User: What stands out on this target, a thioredoxin family protein from Streptomyces?

Reply: A tryptophan just ahead of the paired cysteines, offering a broad ring for packing and an NH for hydrogen bonding. All structures and binding effects here are computed predictions rather than measurements.

User: The target is MIQVTNAEQYSTPLQTNPKVVVLFTAVWCGPCKLITPEFKRLSTAPENSTIAFAAIDVDQVPAVSEKAGIRAMPTFQTYFGGDKKGELLGADPQNLRRLVNELAGV

The starting antibody Fv is VH: EVQLVQSGAEVKKPGESLKISCKGSGYTSTDDVIGWVRQMPGKGLEWMGIIYIEKGLTRYSPSFQGQVTISADKSISTAYLQWSSLKASDTAMYYCARYDDEIFTFAFWGQGTLVTVSS VL: DIQMTQSPSSLSASVGDRVTITCRASQSIIKYLNWYQQKPGKAPKLLIYAASNLLSGVPSRFSGSGSGTDFTLTISSLQPEDFATYYCQQIFGLHFTFGQGTKVEVK

This is the structural model for those sequences.
Amino acid sequence: MIQVTNAEQYSTPLQTNPKVVVLFTAVWCGPCKLITPEFKRLSTAPENSTIAFAAIDVDQVPAVSEKAGIRAMPTFQTYFGGDKKGELLGADPQNLRRLVNELAGV
Amino acid sequence: EVQLVQSGAEVKKPGESLKISCKGSGYTSTDDVIGWVRQMPGKGLEWMGIIYIEKGLTRYSPSFQGQVTISADKSISTAYLQWSSLKASDTAMYYCARYDDEIFTFAFWGQGTLVTVSS
Amino acid sequence: DIQMTQSPSSLSASVGDRVTITCRASQSIIKYLNWYQQKPGKAPKLLIYAASNLLSGVPSRFSGSGSGTDFTLTISSLQPEDFATYYCQQIFGLHFTFGQGTKVEVK
């Protein structure tokens, strides 16, 4: 799982991976801390081996979060071929798994 | 015991600068998040912004972006709210609040700092 | 920004009354809502977090409910110390907006 601390660490995975899942998080986001273990588990699952998983702190990389249209925490976004494919707002393990499975099947 | 102690009341004239403080004690966490809240006389609470003290990362509400500066000195567990040029409309009570990462919200509040700006 | 609308803006009540205050968000905030009590000249005091969780030390006559956009604070039997102004606050969005407040006054 990629820890994004600057704009290059965000844009490079989108340019080099066909399938990307991004977690937008913040230090002040308790629900983000609760869902992060599930996000990490999904990132190491063999069925998701074709997906690059990245996490972004919106306060460390505000330009990226603004460009991505982030309005709440946590937010998950999926990308295929650099294009946004899906989005999930809030800490919802079932819908997170669904979002990732949908991307995996593309 | 978690405590937030704010600097004392201020009486200022329009155009003057001001920096008020919020000093935290009674905790050892390095992941301090302090929020600032304005309450104009007789009005409700307004969220101004936050600072993650360890890294100095800030996020401002849109109406306060460019109007104030939020900063911190992590060596003394202190957050600051600062104006370069006060206006009469800055007259208000200002509170700081600390994020409680066990319940994921701002549970601890300072006593407030009254700022009066008048000609 | 997510706008929070409280209702009513004020109410008059007697000791022993059941008091209900509502808060509506302009978009879903799931359950990321706080309730605060504020007495004149004092800092706000957190009562309820995550819509329904009572903070330790807060009397059980206070309760919160709701999810999505509609939330309620209930005081089951108003006590003399409960005359105050109450605020909701969302912490789901990037900026933590408050409702405009509800003043609970003695009848």
């Amino acid at each position: 799982m990629i820890q994004v601390t600057n704009a290059e660490q965000y844009s490079t995975p989108l340019q080099t991976n066909p399938k990307v899942v991004v977690l937008f998080t913040a230090v002040w986001c308790g629900p983000c801390k609760l869902i992060t273990p599930e996000f990490k588990r999904l990132s190491t699952a063999p069925e998701n081996s074709t997906i690059a998983f990245a996490a972004i702190d919106v306060d460390q990389v505000p330009a990226v979060s603004e460009k991505a249209g982030i309005r709440a925490m946590p937010t998950f976004q999926t990308y295929f071929g650099g294009d946004k494919k899906g989005e999930l707002l809030g800490a919802d393990p079932q819908n997170l798994r669904r979002l990732v499975n949908e991307l995996a099947g593309v | 015991e978690v405590q937030l102690v704010q600097s004392g009341a201020e009486v200022k004239k329009p155009g003057e600068s001001l920096k008020i403080s919020c000093k935290g004690s009674g905790y050892t966490s390095t992941d301090d998040v302090i929020g600032w809240v304005r309450q104009m006389p007789g009005k409700g609470l307004e969220w101004m912004g936050i600072i993650y003290i360890e890294k100095g990362l800030t996020r401002y509400s849109p109406s306060f972006q460019g109007q104030v500066t939020i900063s911190a000195d992590k060596s003394i567990s202190t957050a600051y709210l600062q104006w370069s040029s006060l206006k009469a409309s800055d007259t208000a009570m200002y509170y700081c609040a600390r994020y409680d990462d066990e319940i994921f919200t701002f549970a601890f509040w300072g006593q407030g700092t009254l700022v009066t700006v008048s000609s | 920004d997510i706008q929070m609308t409280q209702s009513p803006s004020s109410l008059s009540a007697s000791v022993g009354d059941r008091v209900t205050i509502t808060c509506r968000a302009s978009q879903s905030i799931i359950k990321y809502l706080n309730w605060y009590q504020q007495k004149p000249g004092k800092a706000p005091k957190l009562l309820i977090y995550a819509a329904s969780n009572l903070l330790s030390g807060v009397p059980s006559r206070f309760s919160g409910s709701g999810s999505g956009t509609d939330f309620t604070l209930t005081i089951s039997s108003l006590q003399p110390e409960d005359f105050a102004t109450y605020y909701c606050q969302q912490i789901f969005g990037l900026h933590f907006t408050f409702g405009q407040g509800t003043k609970v006054e003695v009848k």

How do they meet?

Reply: Numbering runs sequentially along each chain; I label antibody residues heavy or light, and the rest are the target's. That tryptophan, W28, is surrounded by heavy V33, heavy I50, heavy Y99 and light F96. Light CDR3 lies along I70 to M73. Each mutant is compared with the incumbent, the best design so far.

User: What about heavy R59→Y/light G93→K?

Reply: Heavy R59 forms a salt bridge with D59 and a hydrogen bond to the V58 backbone; light G93 grazes W28, R71 and A72. The mutant is predicted to be severely damaging, and no reliable binding arrangement emerges. Losing the bridge or crowding the glycine's position could each be responsible.

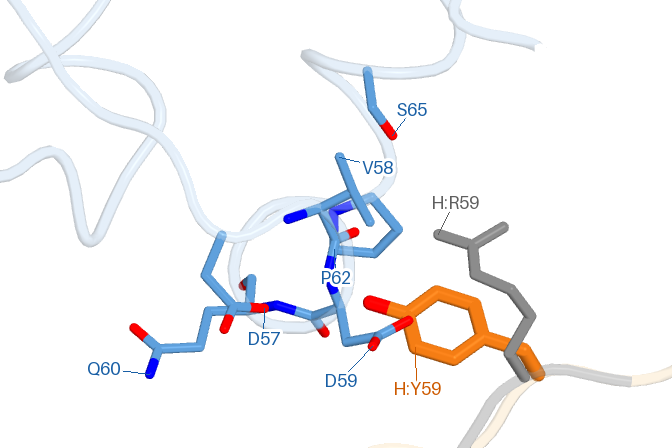
Heavy R59→Y, laid onto the earlier pose near target V58 and D59, with the old side chain gray, the new orange and target residues blue. Here and below, any dashes link polar atoms that lie close in one sampled model; the text follows the consensus of the predictions, so the two can differ.

User: And heavy Y52→D/T58→I?

Reply: Heavy Y52 rests against V27, while heavy T58 only brushes D59. This is a predicted gain and becomes the incumbent. Heavy D52 hardly reaches V27, heavy I58 makes no lasting contact, and heavy K55 now meets V27. Removing the ring may let the loop settle differently, though neither substitution is isolated.

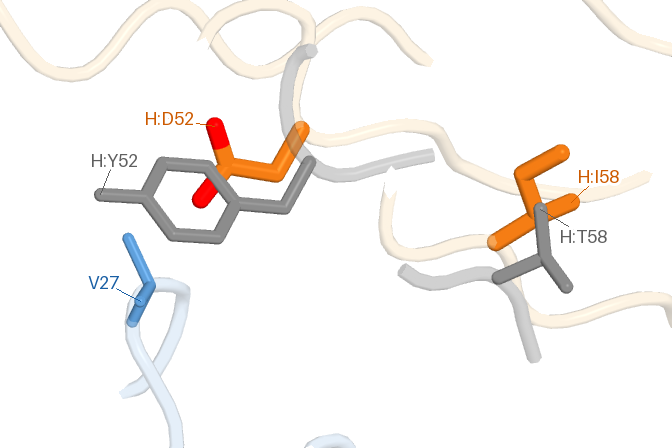
Heavy Y52→D/T58→I, with target V27.

User: What does heavy F104→Y do?

Reply: Heavy F104 lies against G30 and L34 in the target's helix. The substitution is predicted to be neutral, so the incumbent stays. Tyrosine keeps the same contacts, suggesting that the ring does the work.

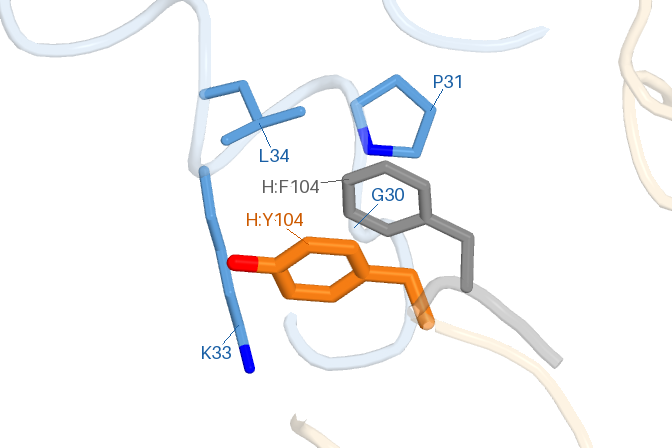
Heavy F104→Y beside target G30 and L34.

User: How about light L94→R?

Reply: Light L94 nestles against R71 and M73. The result is a predicted loss. Arginine hydrogen-bonds to S65 and the backbones of I70 and R71, but gives up the leucine's packing. Those bonds probably cannot repay placing a positive charge beside R71 and the nonpolar M73.

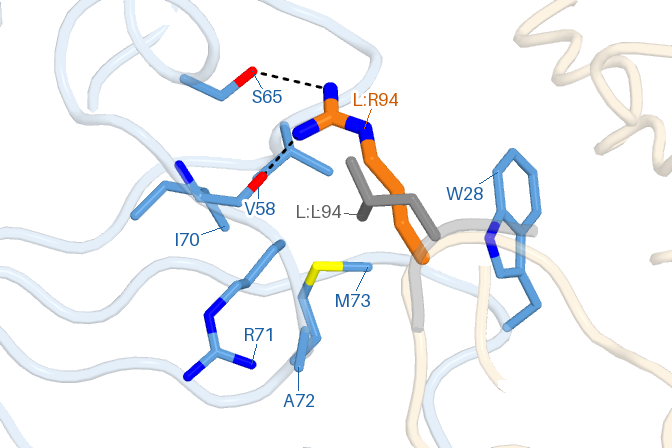
Light L94→R among target S65, I70, R71 and M73.

User: Heavy D31→L/D52→F?

Reply: Both aspartates skim V27, and heavy D31 also skims K33. The pair is predicted to be deleterious. Heavy F52 contacts V27 while heavy K55 loses it, and heavy L31 finds no steady partner. Restoring a ring may undo the earlier gain, but the leucine could also be costly.

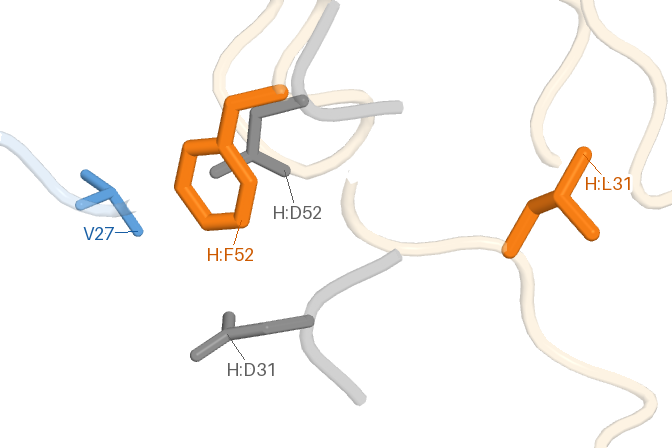
Heavy D31→L/D52→F near target V27, with the old binder laid onto the new pose.

User: What happens with heavy D31→T/light Y32→M?

Reply: Heavy D31 has those faint contacts; light Y32 covers P31 and hydrogen-bonds to the A91 backbone. This mutant is predicted to be damaging. Heavy T31 just brushes V27, and light M32 keeps P31 without the hydrogen bond. Aromatic rings stack well on proline, so losing the tyrosine plausibly contributes.

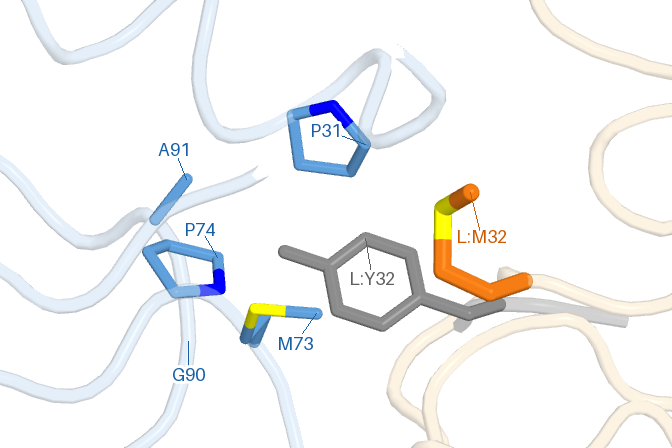
Light Y32→M near target P31 and A91.

User: And heavy V33→S?

Reply: Heavy V33 sits against W28. Serine is predicted to be advantageous and is carried forward. It keeps that contact and adds a hydrogen bond to W28, while heavy D52 also reaches the ring, though light Y32 loses its bond to A91. A small polar group seems to suit the tryptophan's edge.

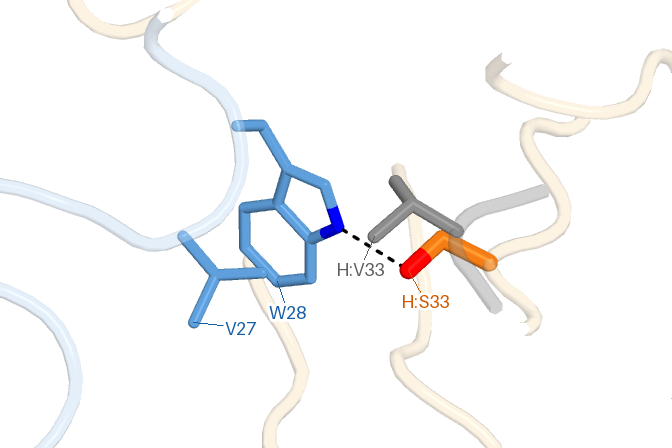
Heavy V33→S beside target V27 and W28.

User: What of light F92→I/L94→Y?

Reply: Light F92 spreads over A72, M73, L89 and G90, and light L94 over R71 and M73. Their backbones hydrogen-bond to M73 and R71, respectively. Together the substitutions give a predicted loss. The backbone bonds survive and light Y94 meets V58 and M73, but light I92 loses the ring's packing, a likely cost even with a new salt bridge from heavy D101 to K33.

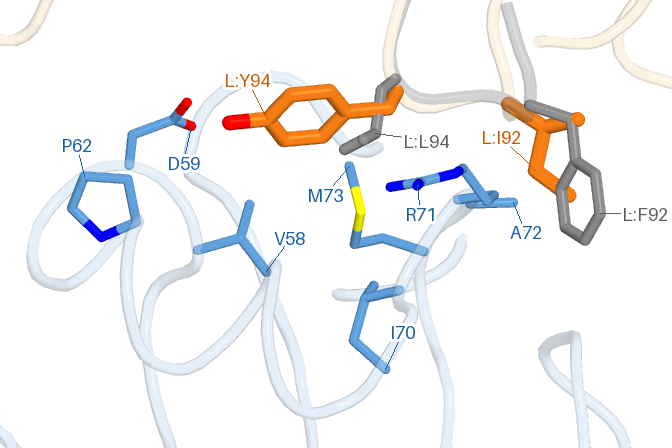
Light L94→Y/F92→I, with target V58, R71, A72 and M73.

User: Heavy D101→W/light Y32→F?

Reply: Heavy D101 is only just within reach of K33, and light Y32 rests on P31. A large loss is predicted. The replacements make similar contacts, but light F92 loses L89 and its backbone bond to M73. The light chain's seating may be disturbed, by either substitution.

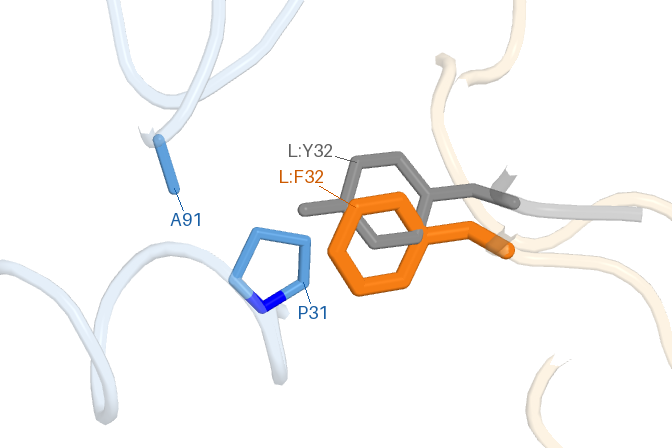
Light Y32→F near target P31 and A91.

User: How does heavy F104→V/light Y32→L fare?

Reply: Heavy F104 touches G30, and light Y32 touches P31. The mutant is predicted to be strongly deleterious. Heavy V104 reaches G30 and P31, light L32 retains P31, and light F92 slips off G90. Branched side chains probably cover this start of the helix less well than flat rings.

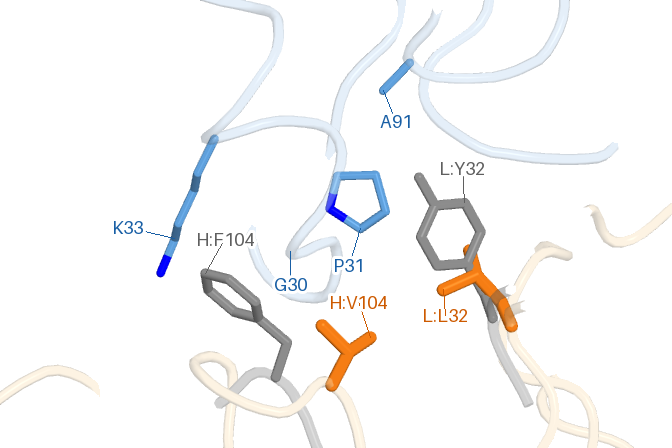
Heavy F104→V/light Y32→L around target G30 and P31.

User: And heavy S33→D/light Y32→F?

Reply: Heavy S33 contacts and hydrogen-bonds to W28; light Y32 lies on P31. The predicted loss is large, with no dependable model of the complex. Burying a charge against tryptophan could be expensive, but light Y32→F also featured in an earlier large loss, so the cause is unresolved.

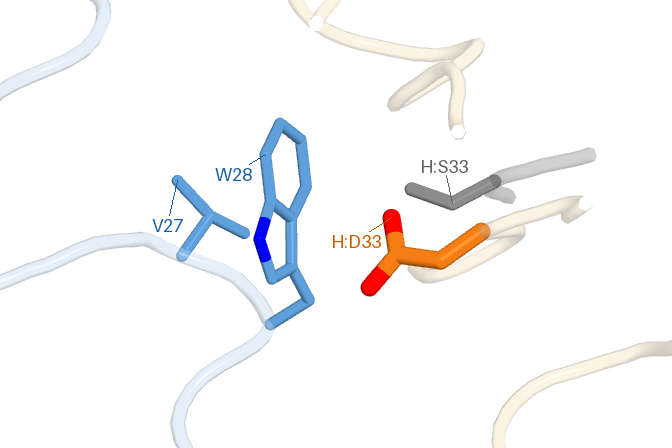
Heavy S33→D beside target V27 and W28.

User: What about light Y32→K alone?

Reply: This replaces the ring on P31, and is predicted to be damaging. Lysine still reaches P31 and heavy D101 bridges to K33, but light F92 loses G90 and its backbone bond to M73. The tyrosine may therefore help position light CDR3.

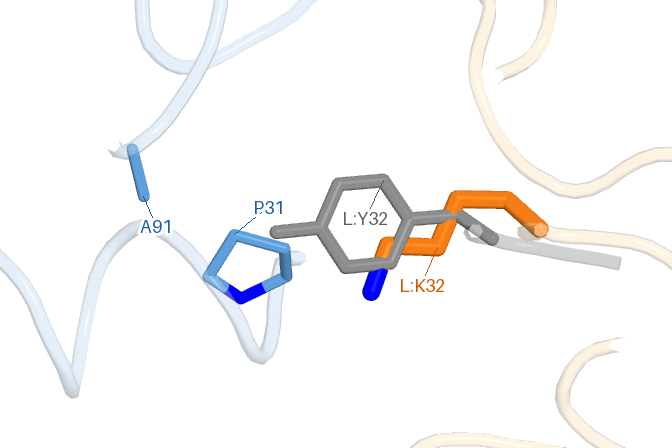
Light Y32→K near target P31 and A91.

User: And light L94→Y alone?

Reply: Light L94 contacts R71 and M73, with a backbone bond to R71. Tyrosine is predicted to be tolerated, leaving the incumbent in place. It keeps that bond, touches V58 and M73 and hydrogen-bonds to D59, while heavy L57 loses D59. This points to light F92→I as the likelier cost in the earlier pair.

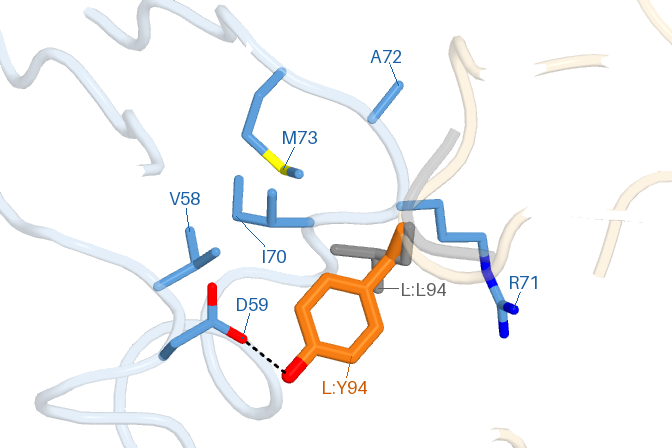
Light L94→Y among target V58, D59, R71 and M73.

User: What does heavy Y99→Q do?

Reply: Heavy Y99 leans on W28 and hydrogen-bonds to the C29 backbone. Glutamine is predicted to be beneficial, making this the incumbent. It touches W28 and hydrogen-bonds to both the W28 backbone and K33, probably helped by an amide that can donate and accept. Heavy D31 and D52 now meet V27 and light Y32 reaches G90, while heavy S33 and D52 let go of W28.

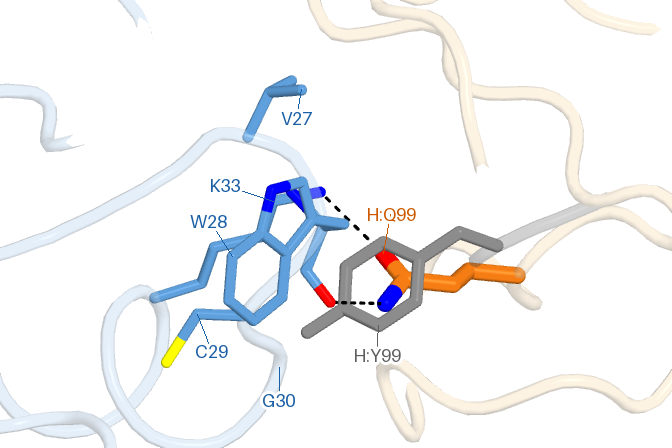
Heavy Y99→Q near target W28, C29 and K33, with the old binder laid onto the new pose.

User: Heavy D31→T/R59→S?

Reply: Heavy D31 contacts V27; heavy R59 lies against W28 and forms the salt bridge with D59. The outcome is a predicted loss. Threonine keeps V27 and serine keeps W28, but the bridge disappears. That is the likeliest cause, although heavy D31→T is not tested alone.

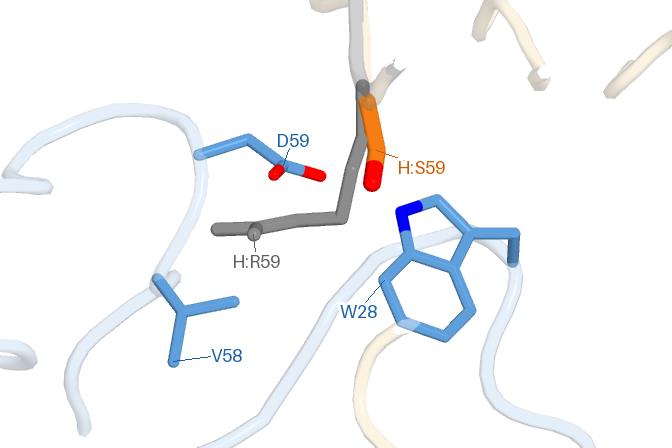
Heavy R59→S near target W28, V58 and D59.

User: How about light F96→Y?

Reply: Light F96 presses against W28. The substitution is predicted to be deleterious. Tyrosine retains the contact and hydrogen-bonds to the W28 backbone, but heavy Q99 loses its packing on W28, heavy D31 on V27 and light F92 on M73. The hydroxyl may crowd its neighbors.

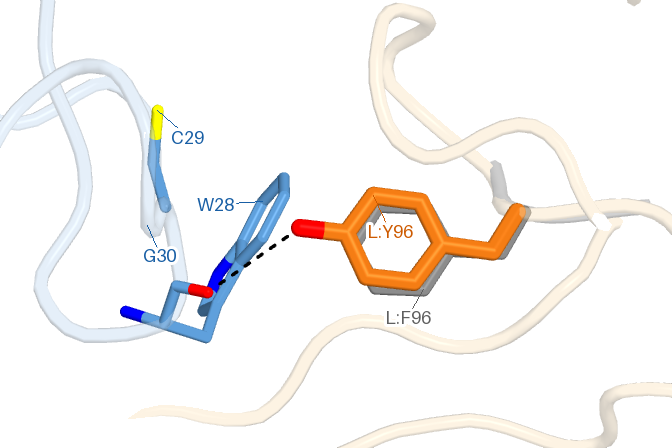
Light F96→Y beside target W28, C29 and G30.

User: And heavy F104→Y in this incumbent?

Reply: Heavy F104 now spans G30, K33 and L34. The substitution is again predicted to be neutral and is not kept. The contacts are unchanged, so the hydroxyl seems to find room but no useful partner.

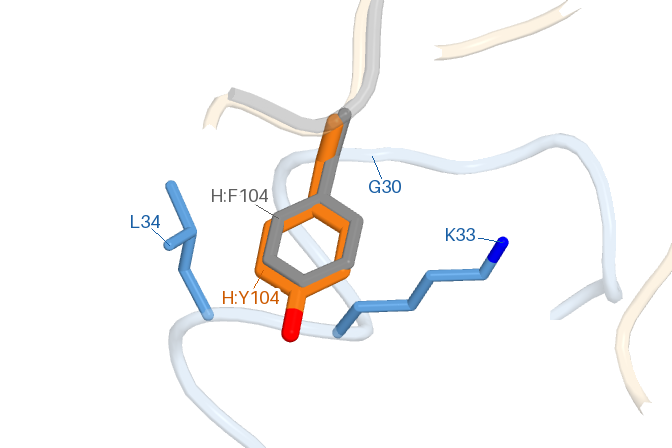
Heavy F104→Y against target G30, K33 and L34.

User: What about light Y32→F/L94→I?

Reply: Light Y32 covers P31 and G90 and again hydrogen-bonds to the A91 backbone. Light L94 contacts I70, R71 and M73. The mutant is predicted to be severely damaging. Light I94 keeps those contacts and adds A72; light F32 touches P31 and A91 without the hydrogen bond. Heavy Q99 and light F92 also lose packing. Every mutant with light Y32→F shows a large predicted loss, implicating the hydroxyl, though always alongside another substitution.

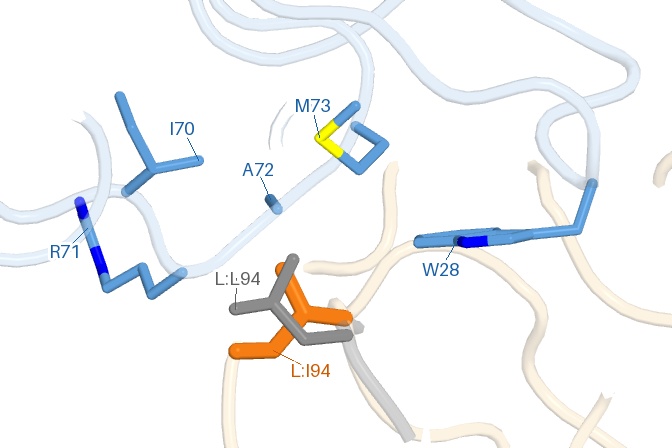
Light L94→I along target I70, R71, A72 and M73.

User: Which design comes out best overall?

Reply: The one carrying heavy V33→S/Y52→D/T58→I/Y99→Q, a large predicted gain over the start, with a confidently modelled interface.

Its sequence is VH: EVQLVQSGAEVKKPGESLKISCKGSGYTSTDDSIGWVRQMPGKGLEWMGIIDIEKGLIRYSPSFQGQVTISADKSISTAYLQWSSLKASDTAMYYCARQDDEIFTFAFWGQGTLVTVSS VL: DIQMTQSPSSLSASVGDRVTITCRASQSIIKYLNWYQQKPGKAPKLLIYAASNLLSGVPSRFSGSGSGTDFTLTISSLQPEDFATYYCQQIFGLHFTFGQGTKVEVK

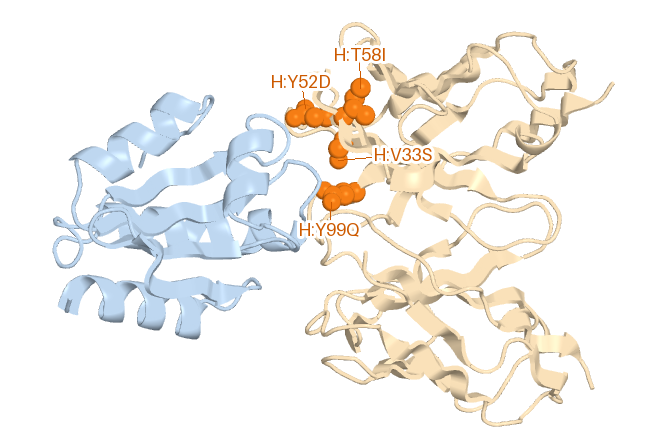
The final complex, with the target pale blue, the binder pale orange and side chains changed from the start as orange spheres.

User: What does this target want from a binder?

Reply: The predictions favor enclosing W28 with nonpolar side chains at heavy I50 and light F96, an amide at heavy 99 that also reaches K33, and a small serine at heavy 33, though its hydrogen bond does not persist. They favor phenylalanine or tyrosine at heavy 104 against the helix, tyrosine at light 32 over P31, and arginine at heavy 59 opposite D59. Light CDR3 should keep its backbone bonds to R71 and M73, with phenylalanine at light 92 and leucine or tyrosine at light 94. Aspartate at heavy 52 is favored only as part of a pair, and sits near the like-charged D57.

The predictions argue against positive charge at light 32 or 94, a hydroxyl at light 96, and, less certainly, removing the hydroxyl of light Y32 or the salt bridge of heavy R59. An added hydrogen bond is a poor bargain when the packing around it suffers.